Single-residue variants of a minibinder against a BIG2 domain-containing protein

The starting design is an 85-residue minibinder that lays two helices against the strands and adjoining loops of its target, a BIG2 domain-containing protein from Lactobacillales. Structures and outcomes alike come from computation, and none is measured in an experiment.

Target sequence, possibly one domain of the full protein: MQRQAKIGSSGEVISPESVALNKTTLSLVVGSTETLVATILPANATNKNVTWSSSDSTIATVDTKGKVVAVKAGTTEITVNTVDGNKSAKCTLTVNEL

Starting design: SEARLRRIIQILADEAKYGKANIEADGDYADDFLEHMEGVLGIFRKKGDPSGDISDAVRQFKAAEAVDDKLAVAQKFIDILEAMA

Predicted starting complex, target first:
């Protein structure tokens, strides 16, 4: 009896166990940008695709690469989710006006 | 108010620290950092108090080719902002 798990082209799926952000809180000034970096474990997870969202995109937007644009003073929450398994991490963002 | 301006400048410095750490992890983030620097330069031109130091740092960052040289300029940029805060 051998372990039949194979990595790569033979089709074994390695699912994300966690995702983390490089910042869980962030302050920005209106008009500035910052890129949040998501790290998925294990590093050899088969599907590392993520989605990004802002709880209020009138305060700050986030693109598919984790680039945040500060639009209006206020507080919003930036969330990253893994496509496989819906593992989640959040960053609380405060946007300050000039 | 003067206190509010100092708070804003510290936030801009903290943004630059986050951007520098991103470059340390992956040099491809240098383009994002340049965008931040140019945004800061625009703010100080609008406030009517350009020292020239921010503009110089932007030029030095653009001219630097090696990632370590870009990181050194990023640190100078942070130091300039913190001295103003």
């Amino acid at each position: 009896m051998q372990r039949q798990a194979k990595i790569g082209s033979s089709g074994e799926v390695i699912s994300p166990e966690s995702v983390a952000l490089n910042k869980t809180t962030l302050s920005l000034v209106v008009g500035s940008t910052e890129t949040l970096v998501a790290t998925i474990l294990p590093a050899n997870a088969t599907n590392k695709n993520v989605t990004w969202s802002s709880s209020d995109s009138t305060i700050a937007t986030v693109d598919t690469k984790g680039k945040v644009v500060a639009v209006k003073a206020g507080t919003t929450e930036i969330t990253v989710n893994t496509v496989d398994g819906n593992k989640s991490a959040k960053c609380t963002l405060t946007v300050n006006e000039l | 108010s003067e206190a509010r301006l100092r708070r804003i400048i510290q936030i801009l410095a903290d943004e630059a620290k986050y951007g520098k750490a991103n470059i340390e992890a992956d040099g491809d983030y240098a383009d994002d950092f340049l965008e931040h620097m140019e945004g800061v330069l625009g703010i100080f031109r609008k406030k009517g108090d350009p020292s020239g130091d921010i503009s110089d740092a932007v030029r030095q960052f653009k001219a630097a080719e090696a990632v370590d040289d870009k990181l050194a300029v990023a640190q100078k940029f942070i130091d300039i902002l913190e001295a103003m805060a």

On binder helix 1, Ile8, Ile11 and Leu12 gather around target Val29, while Arg4, Glu15 and Asn22 form hydrogen bonds to the target backbone and Tyr18 rests against target Lys23 and Glu34. On helix 2, Tyr29 covers target Thr35 and Val37, Asp32 hydrogen-bonds to target Thr35, Glu35 pairs with target Lys67, and Ile43 meets target Leu98. Each step edits the template, meaning the best design so far, and is compared with it. Edits always refer to binder positions.

Step 1. E35W underperforms the template in silico by a wide margin. Glu35, on binder helix 2, forms a salt bridge with target Lys67, whereas the variant cannot be placed reliably on the target. Tryptophan removes the negative charge and adds a bulky ring, and the lost charge pairing is a likely cause.

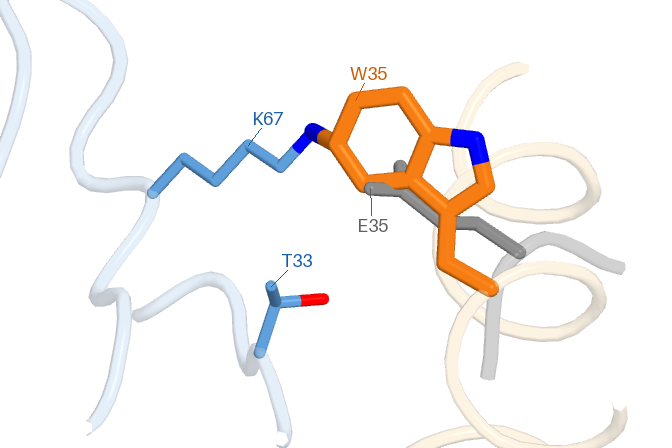
Close-up of E35W, with the old side chain in gray, the new one in orange and target Thr33 and Lys67 in blue. Only one of the repeated predictions is pictured each time, with dashes for its possible hydrogen bonds; the text counts only contacts that most of the models share.

Step 2. N22S is expected to hurt severely. Binder Asn22, on helix 1, hydrogen-bonds to the backbone of target Thr35, and with serine the binding geometry becomes uncertain. Serine is still polar but shorter, so it may not reach the strand as the amide does.

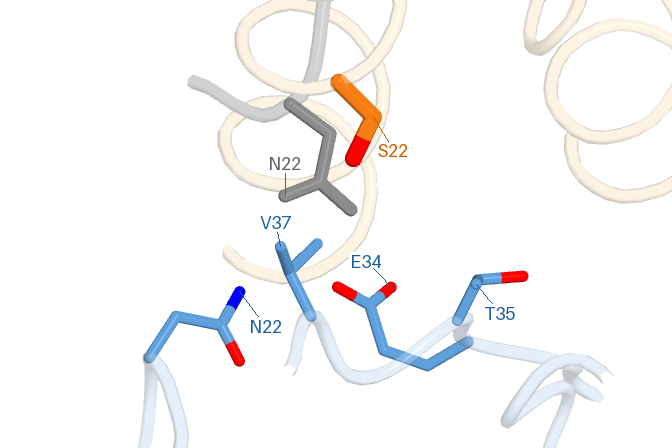
N22S beside target Asn22, Glu34, Thr35 and Val37.

Step 3. I11W also underperforms heavily in silico. Binder Ile11 sits on helix 1 against target Ser27, Leu28, Val29 and Asn96. No dependable complex is predicted for the variant. Since both side chains are hydrophobic, the likelier problem is an indole too large for this closely surrounded site.

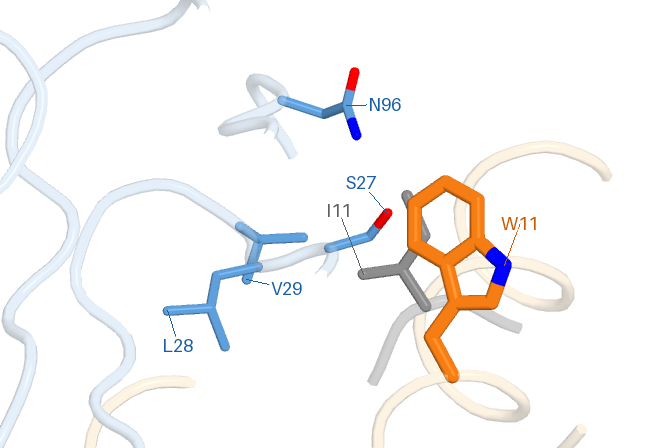
I11W with target Ser27, Leu28, Val29 and Asn96.

Step 4. With R4F, the design greatly underperforms the template in silico. Arg4 on binder helix 1 donates a hydrogen bond to the backbone of target Glu97, in the terminal loop. A phenyl ring cannot make that bond, which may explain the result, although the variant's own contacts are unresolved.

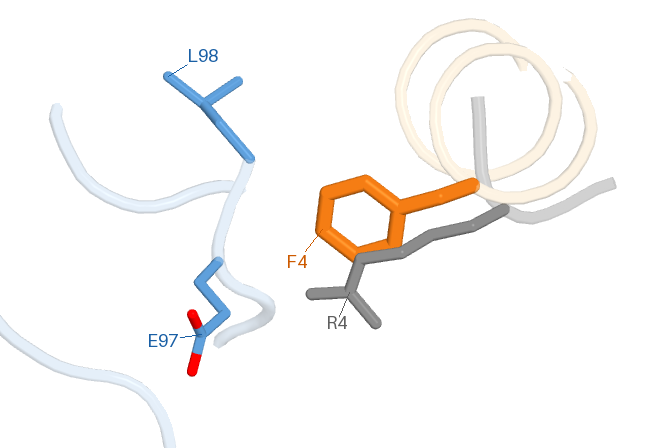
R4F laid onto the template's pose, near target Glu97 and Leu98.

Step 5. E15L is expected to hurt considerably. Binder Glu15, on helix 1, lies against target Leu28 and hydrogen-bonds to target Ser32 and the backbone of target Val29. The leucine variant has no trustworthy placement. Its side chain offers only nonpolar contact, which suggests that this position depends on suitably placed hydrogen bonds.

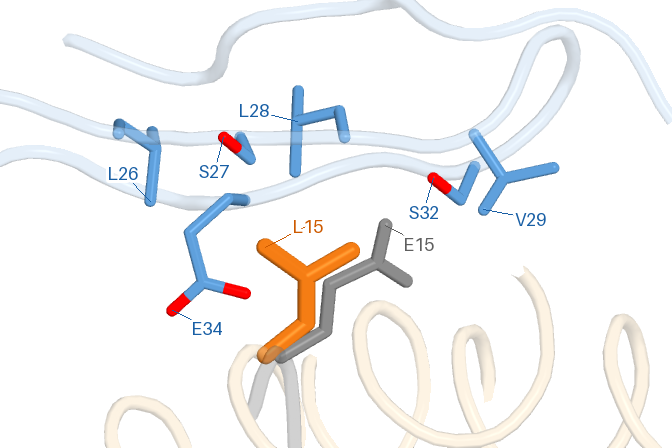
E15L superimposed on the template's pose, with target residues including Leu28, Val29 and Ser32.

Step 6. I8D leaves the design underperforming badly in silico. Ile8 on binder helix 1 makes hydrophobic contact with target Val29, and the aspartate variant is not docked with any certainty. A carboxylate here would probably have to shed water without gaining a polar partner from the valine side chain.

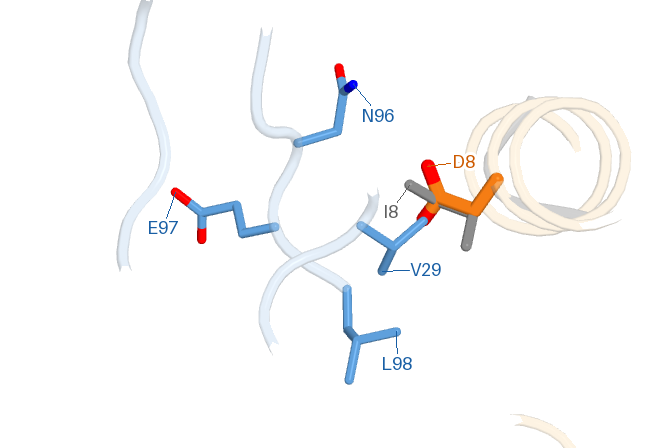
I8D overlaid on the template's pose, beside target Val29, Asn96, Glu97 and Leu98.

Step 7. N22F is expected to hurt a great deal. Phenylalanine lacks the amide that links binder Asn22 to the backbone of target Thr35, and the resulting complex is too uncertain to interpret. That both a smaller and a larger residue fare poorly points to the lost hydrogen bond more than to size alone.

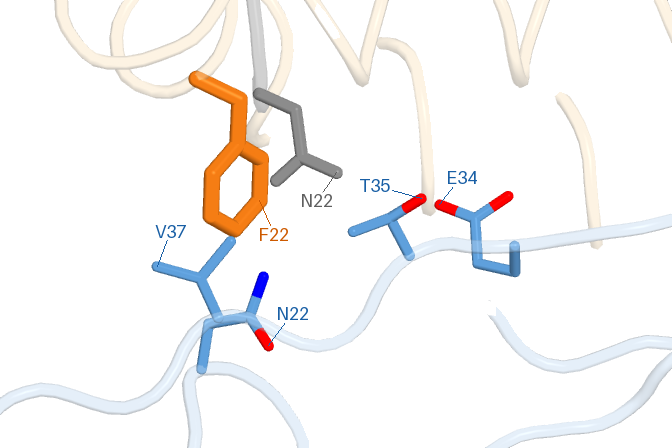
N22F laid onto the template's pose, with target Asn22, Glu34, Thr35 and Val37.

Step 8. I43V underperforms in silico, clearly but less severely than the preceding edits. Binder Ile43 on helix 2 touches target Leu98. Valine keeps the branched, nonpolar character with one carbon fewer and may reach the target less well, but the variant's placement is too doubtful to confirm this.

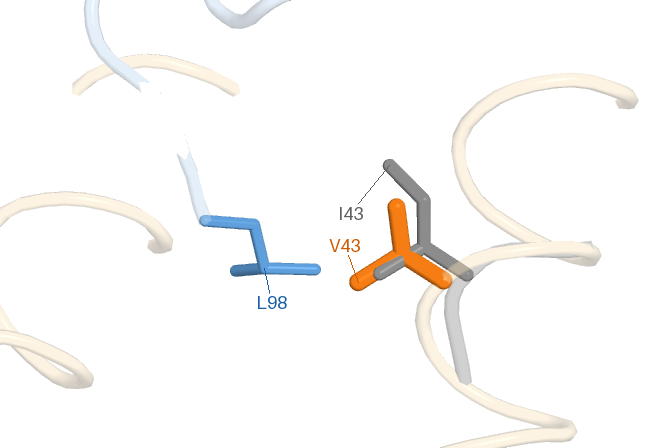
I43V next to target Leu98.

Step 9. N22I strongly underperforms the template in silico. The hydrogen bond from binder Asn22 to the backbone of target Thr35 is again impossible, and no reliable arrangement emerges. Isoleucine is nearer to asparagine in size than phenylalanine is, which strengthens the inference that the amide itself matters.

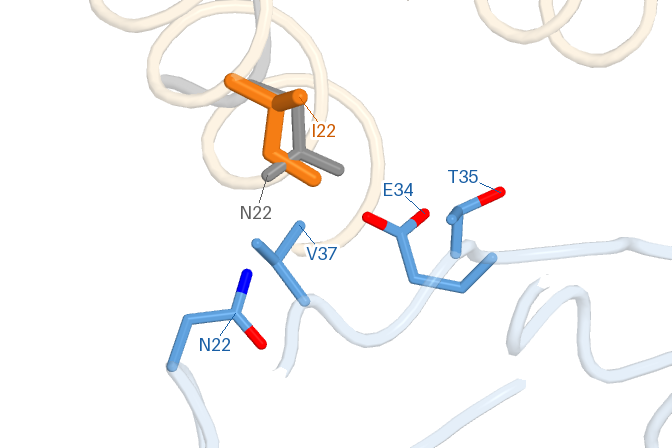
N22I superimposed on the template's pose, near target Asn22, Glu34, Thr35 and Val37.

Step 10. E35L is expected to hurt substantially. Leucine cannot replace the salt bridge from binder Glu35 to target Lys67, and its own contacts remain undetermined. Because it is much smaller than tryptophan and also fares poorly, the missing charge is the simplest explanation for both variants.

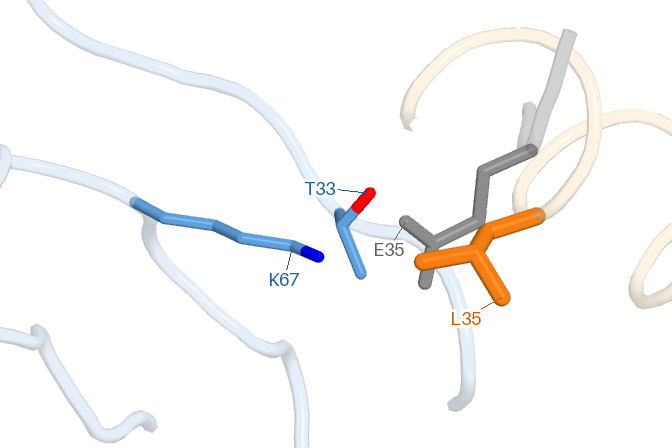
E35L with target Thr33 and Lys67.

Step 11. In silico, I8K underperforms by a large margin. Lysine puts a charge where binder Ile8 meets target Val29, and the prediction leaves the binder's position unsettled. With both an acid and a base disfavored, this site appears to need a nonpolar side chain.

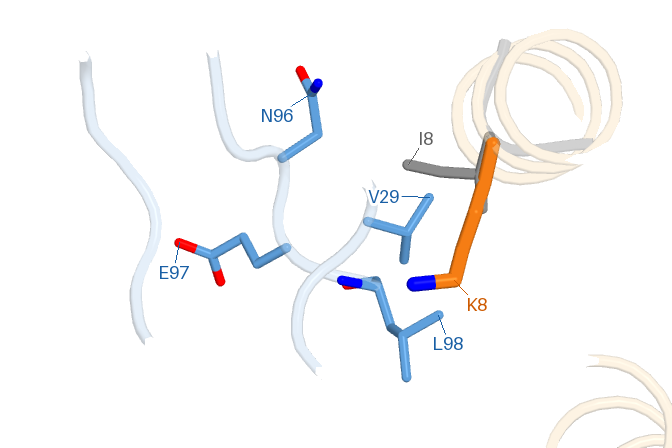
I8K overlaid on the template's pose, with target Val29, Asn96, Glu97 and Leu98.

Step 12. D32G is expected to hurt greatly. Binder Asp32 on helix 2 hydrogen-bonds to target Thr35, and glycine has no side chain to do so. Glycine also tends to destabilize helices. Either effect could contribute, and there is no dependable model of the variant complex to separate them.

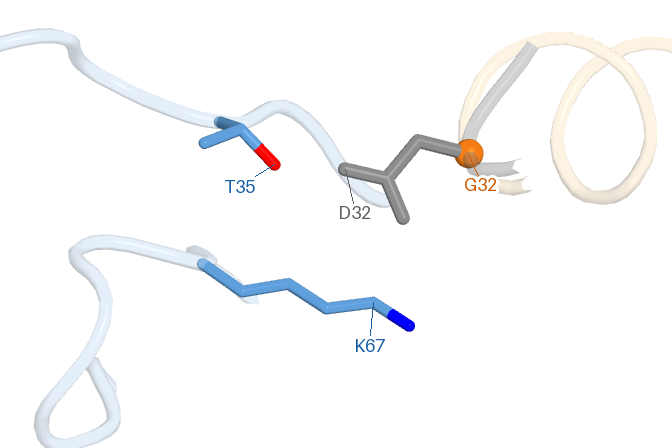
D32G laid onto the template's pose, beside target Thr35 and Lys67.

Step 13. I8L performs about level with the template in silico and is not carried forward. Binder Ile8 contacts target Val29, whereas leucine leans toward target Asn96 and Leu98. Elsewhere, binder Ile11 loses touch with target Asn96, binder Glu35 and Ile43 gain contact with target Lys67 and Gly31 respectively, and binder His36 hydrogen-bonds to the backbone of target Thr33. These shifts seem to balance, consistent with a site that tolerates a similar hydrophobic residue.

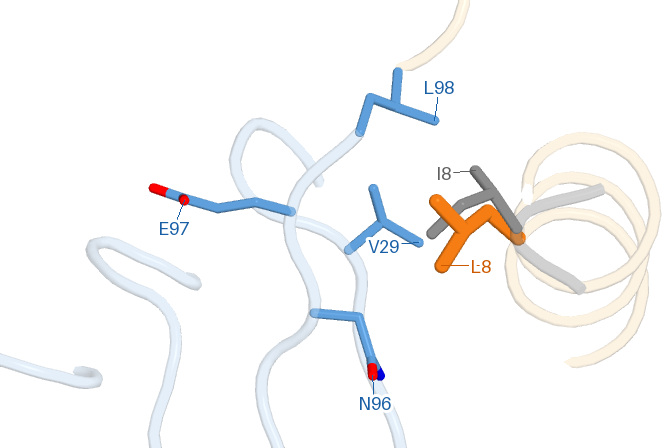
I8L among target Val29, Asn96, Glu97 and Leu98.

Step 14. G19R underperforms severely in silico. Binder Gly19 on helix 1 only grazes target Glu34, and the arginine variant yields no convincing complex. Although arginine could in principle pair with that glutamate, the helix may run too close to the strand to admit so large a side chain.

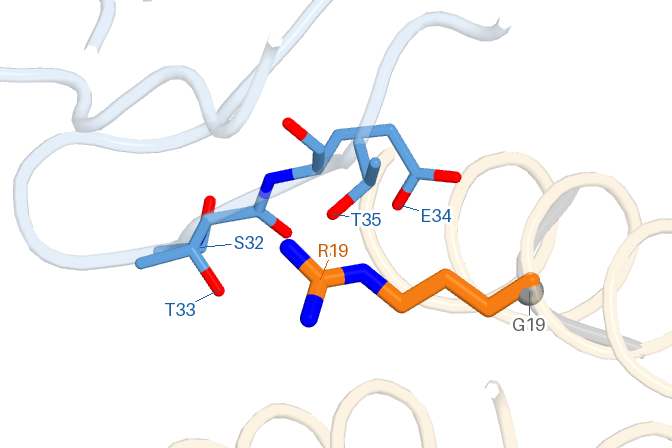
G19R superimposed on the template's pose, along target Ser32, Thr33, Glu34 and Thr35.

Step 15. R4A is expected to hurt badly. Alanine cannot reproduce the hydrogen bond from binder Arg4 to the backbone of target Glu97, and the variant's orientation is uncertain. Together with R4F, this suggests that the loss of the long hydrogen-bond donor matters more than the bulk of its replacement.

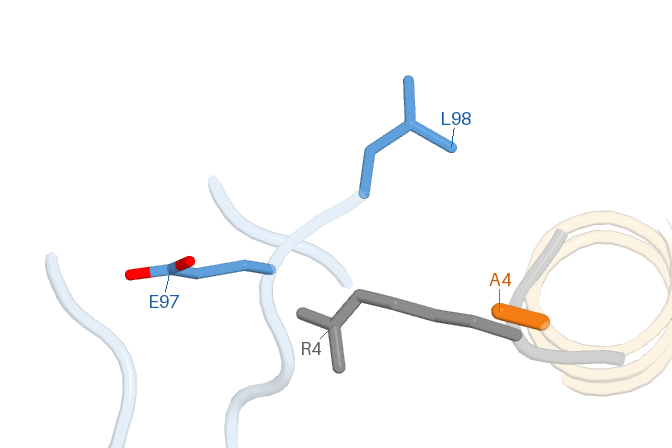
R4A near target Glu97 and Leu98.

Step 16. E15N outperforms the template in silico by a wide margin, and the variant becomes the new template. Binder Asn15 gives up the glutamate's contacts with target Leu28, Val29 and Ser32 and instead hydrogen-bonds to the backbone of target Ser27. On helix 2, binder Glu35 settles against target Lys67 and binder His36 bonds to the backbone of target Thr33. A short, neutral amide can both donate and accept hydrogen bonds, which may suit this strand better than a carboxylate. The same helix 2 gains accompany I8L without net benefit, so they are unlikely to be the whole explanation.

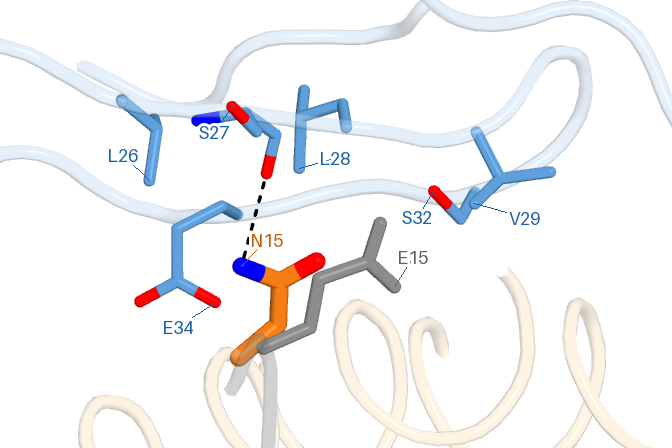
E15N with target residues including Ser27, Leu28, Val29 and Ser32.

Step 17. E35D is expected to help, though less than the previous edit, and joins E15N in the template. Binder Glu35 lies against target Thr33 and Lys67 and forms a salt bridge with the lysine, while aspartate keeps only the salt bridge. Set beside E35W and E35L, this supports charge as the main requirement. The contacts do not show why the shorter acid does better.

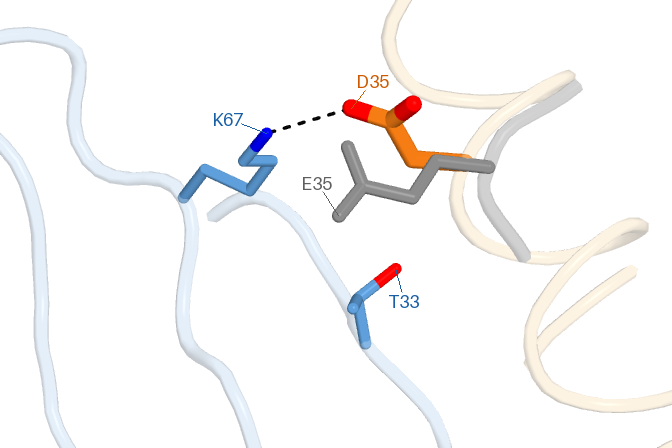
E35D beside target Thr33 and Lys67.

Step 18. N15H underperforms heavily in silico, so the template keeps asparagine. Binder Asn15 hydrogen-bonds to the backbone of target Ser27, but the histidine variant cannot be positioned with confidence. Histidine is also polar, so its larger, rigid ring may present its donors and acceptors in an unsuitable geometry.

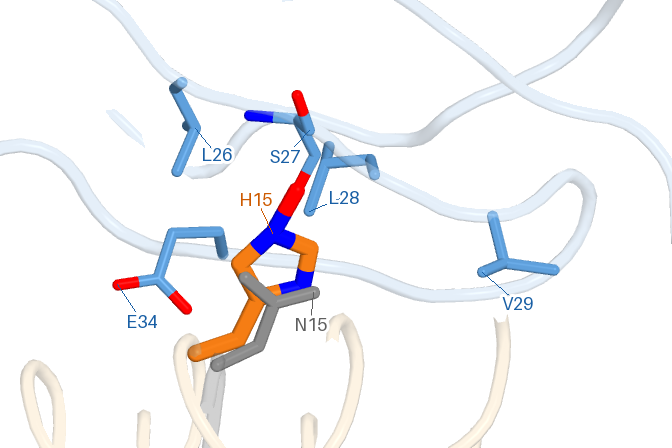
N15H with target Leu26, Ser27, Leu28, Val29 and Glu34.

Step 19. Y18S is expected to help greatly and is carried forward. On binder helix 1, Tyr18 rests against target Lys23 and Glu34, whereas serine hydrogen-bonds to both and stays in close contact with the glutamate. Binder Asn15 gains contact with target Leu28 and a hydrogen bond to target Glu34, and binder Asp32 now touches target Lys67, although a hydrogen bond between binder Asn22 and the target's own Asn22 is lost. A small hydroxyl side chain plausibly suits these charged neighbors, and removing the ring may let the helix sit closer.

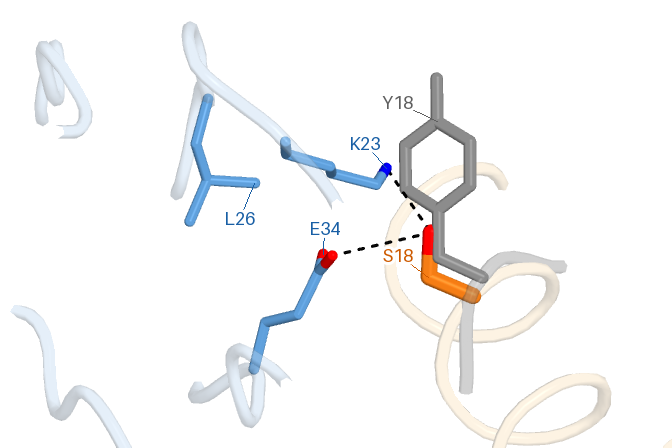
Y18S beside target Lys23, Leu26 and Glu34.

The best design of the series carries E15N/Y18S/E35D. It far outperforms the starting design in silico, and its interface is predicted with confidence.

Final design: SEARLRRIIQILADNAKSGKANIEADGDYADDFLDHMEGVLGIFRKKGDPSGDISDAVRQFKAAEAVDDKLAVAQKFIDILEAMA

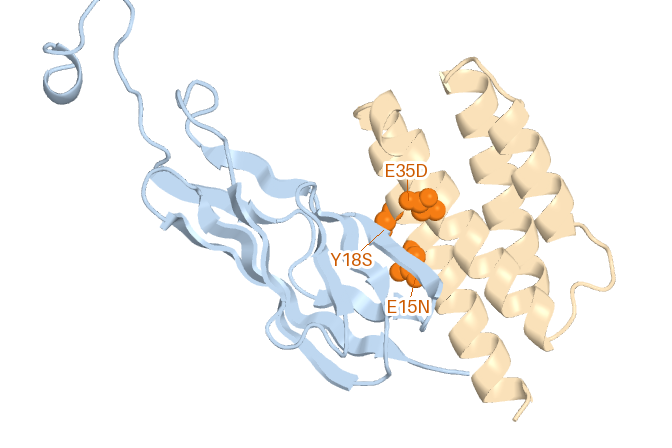
The whole final complex, with the target in pale blue, the binder in pale orange and the side chains changed by E15N/Y18S/E35D as orange spheres.

Against this target, the predictions favor an aliphatic cluster around target Val29 and Leu98. In the final design, binder Ile8, Ile11, Leu12 and Ile43 all meet the valine, and binder Ile8 and Lys47 meet the leucine. Binder position 8 also accepts leucine, but a charge there, tryptophan at 11 or the shorter valine at 43 is expected to hurt. Binder Tyr29 covers target Thr35 and Val37, though, like Leu12, His36 and Lys47, it is not tested by any edit.

Along the target's strands, the predictions favor compact polar side chains on binder helix 1: asparagine at 15 for target Glu34 and the backbone of target Ser27, serine at 18 for target Lys23 and Glu34, and asparagine at 22 for the backbone of target Thr35. Glycine is preferred to arginine at 19. Every larger or more hydrophobic alternative examined at these positions ranks lower, as does the shorter serine at 22, so reach appears to matter as well as polarity.

Among the binder's charged residues, the predictions favor arginine at 4 for the backbone of target Glu97, aspartate at 32 for target Thr35, and an acid at 35, preferably aspartate, for target Lys67. They disfavor nonpolar replacements at 4 and 35 and glycine at 32, each of which removes a side chain able to make the polar contact.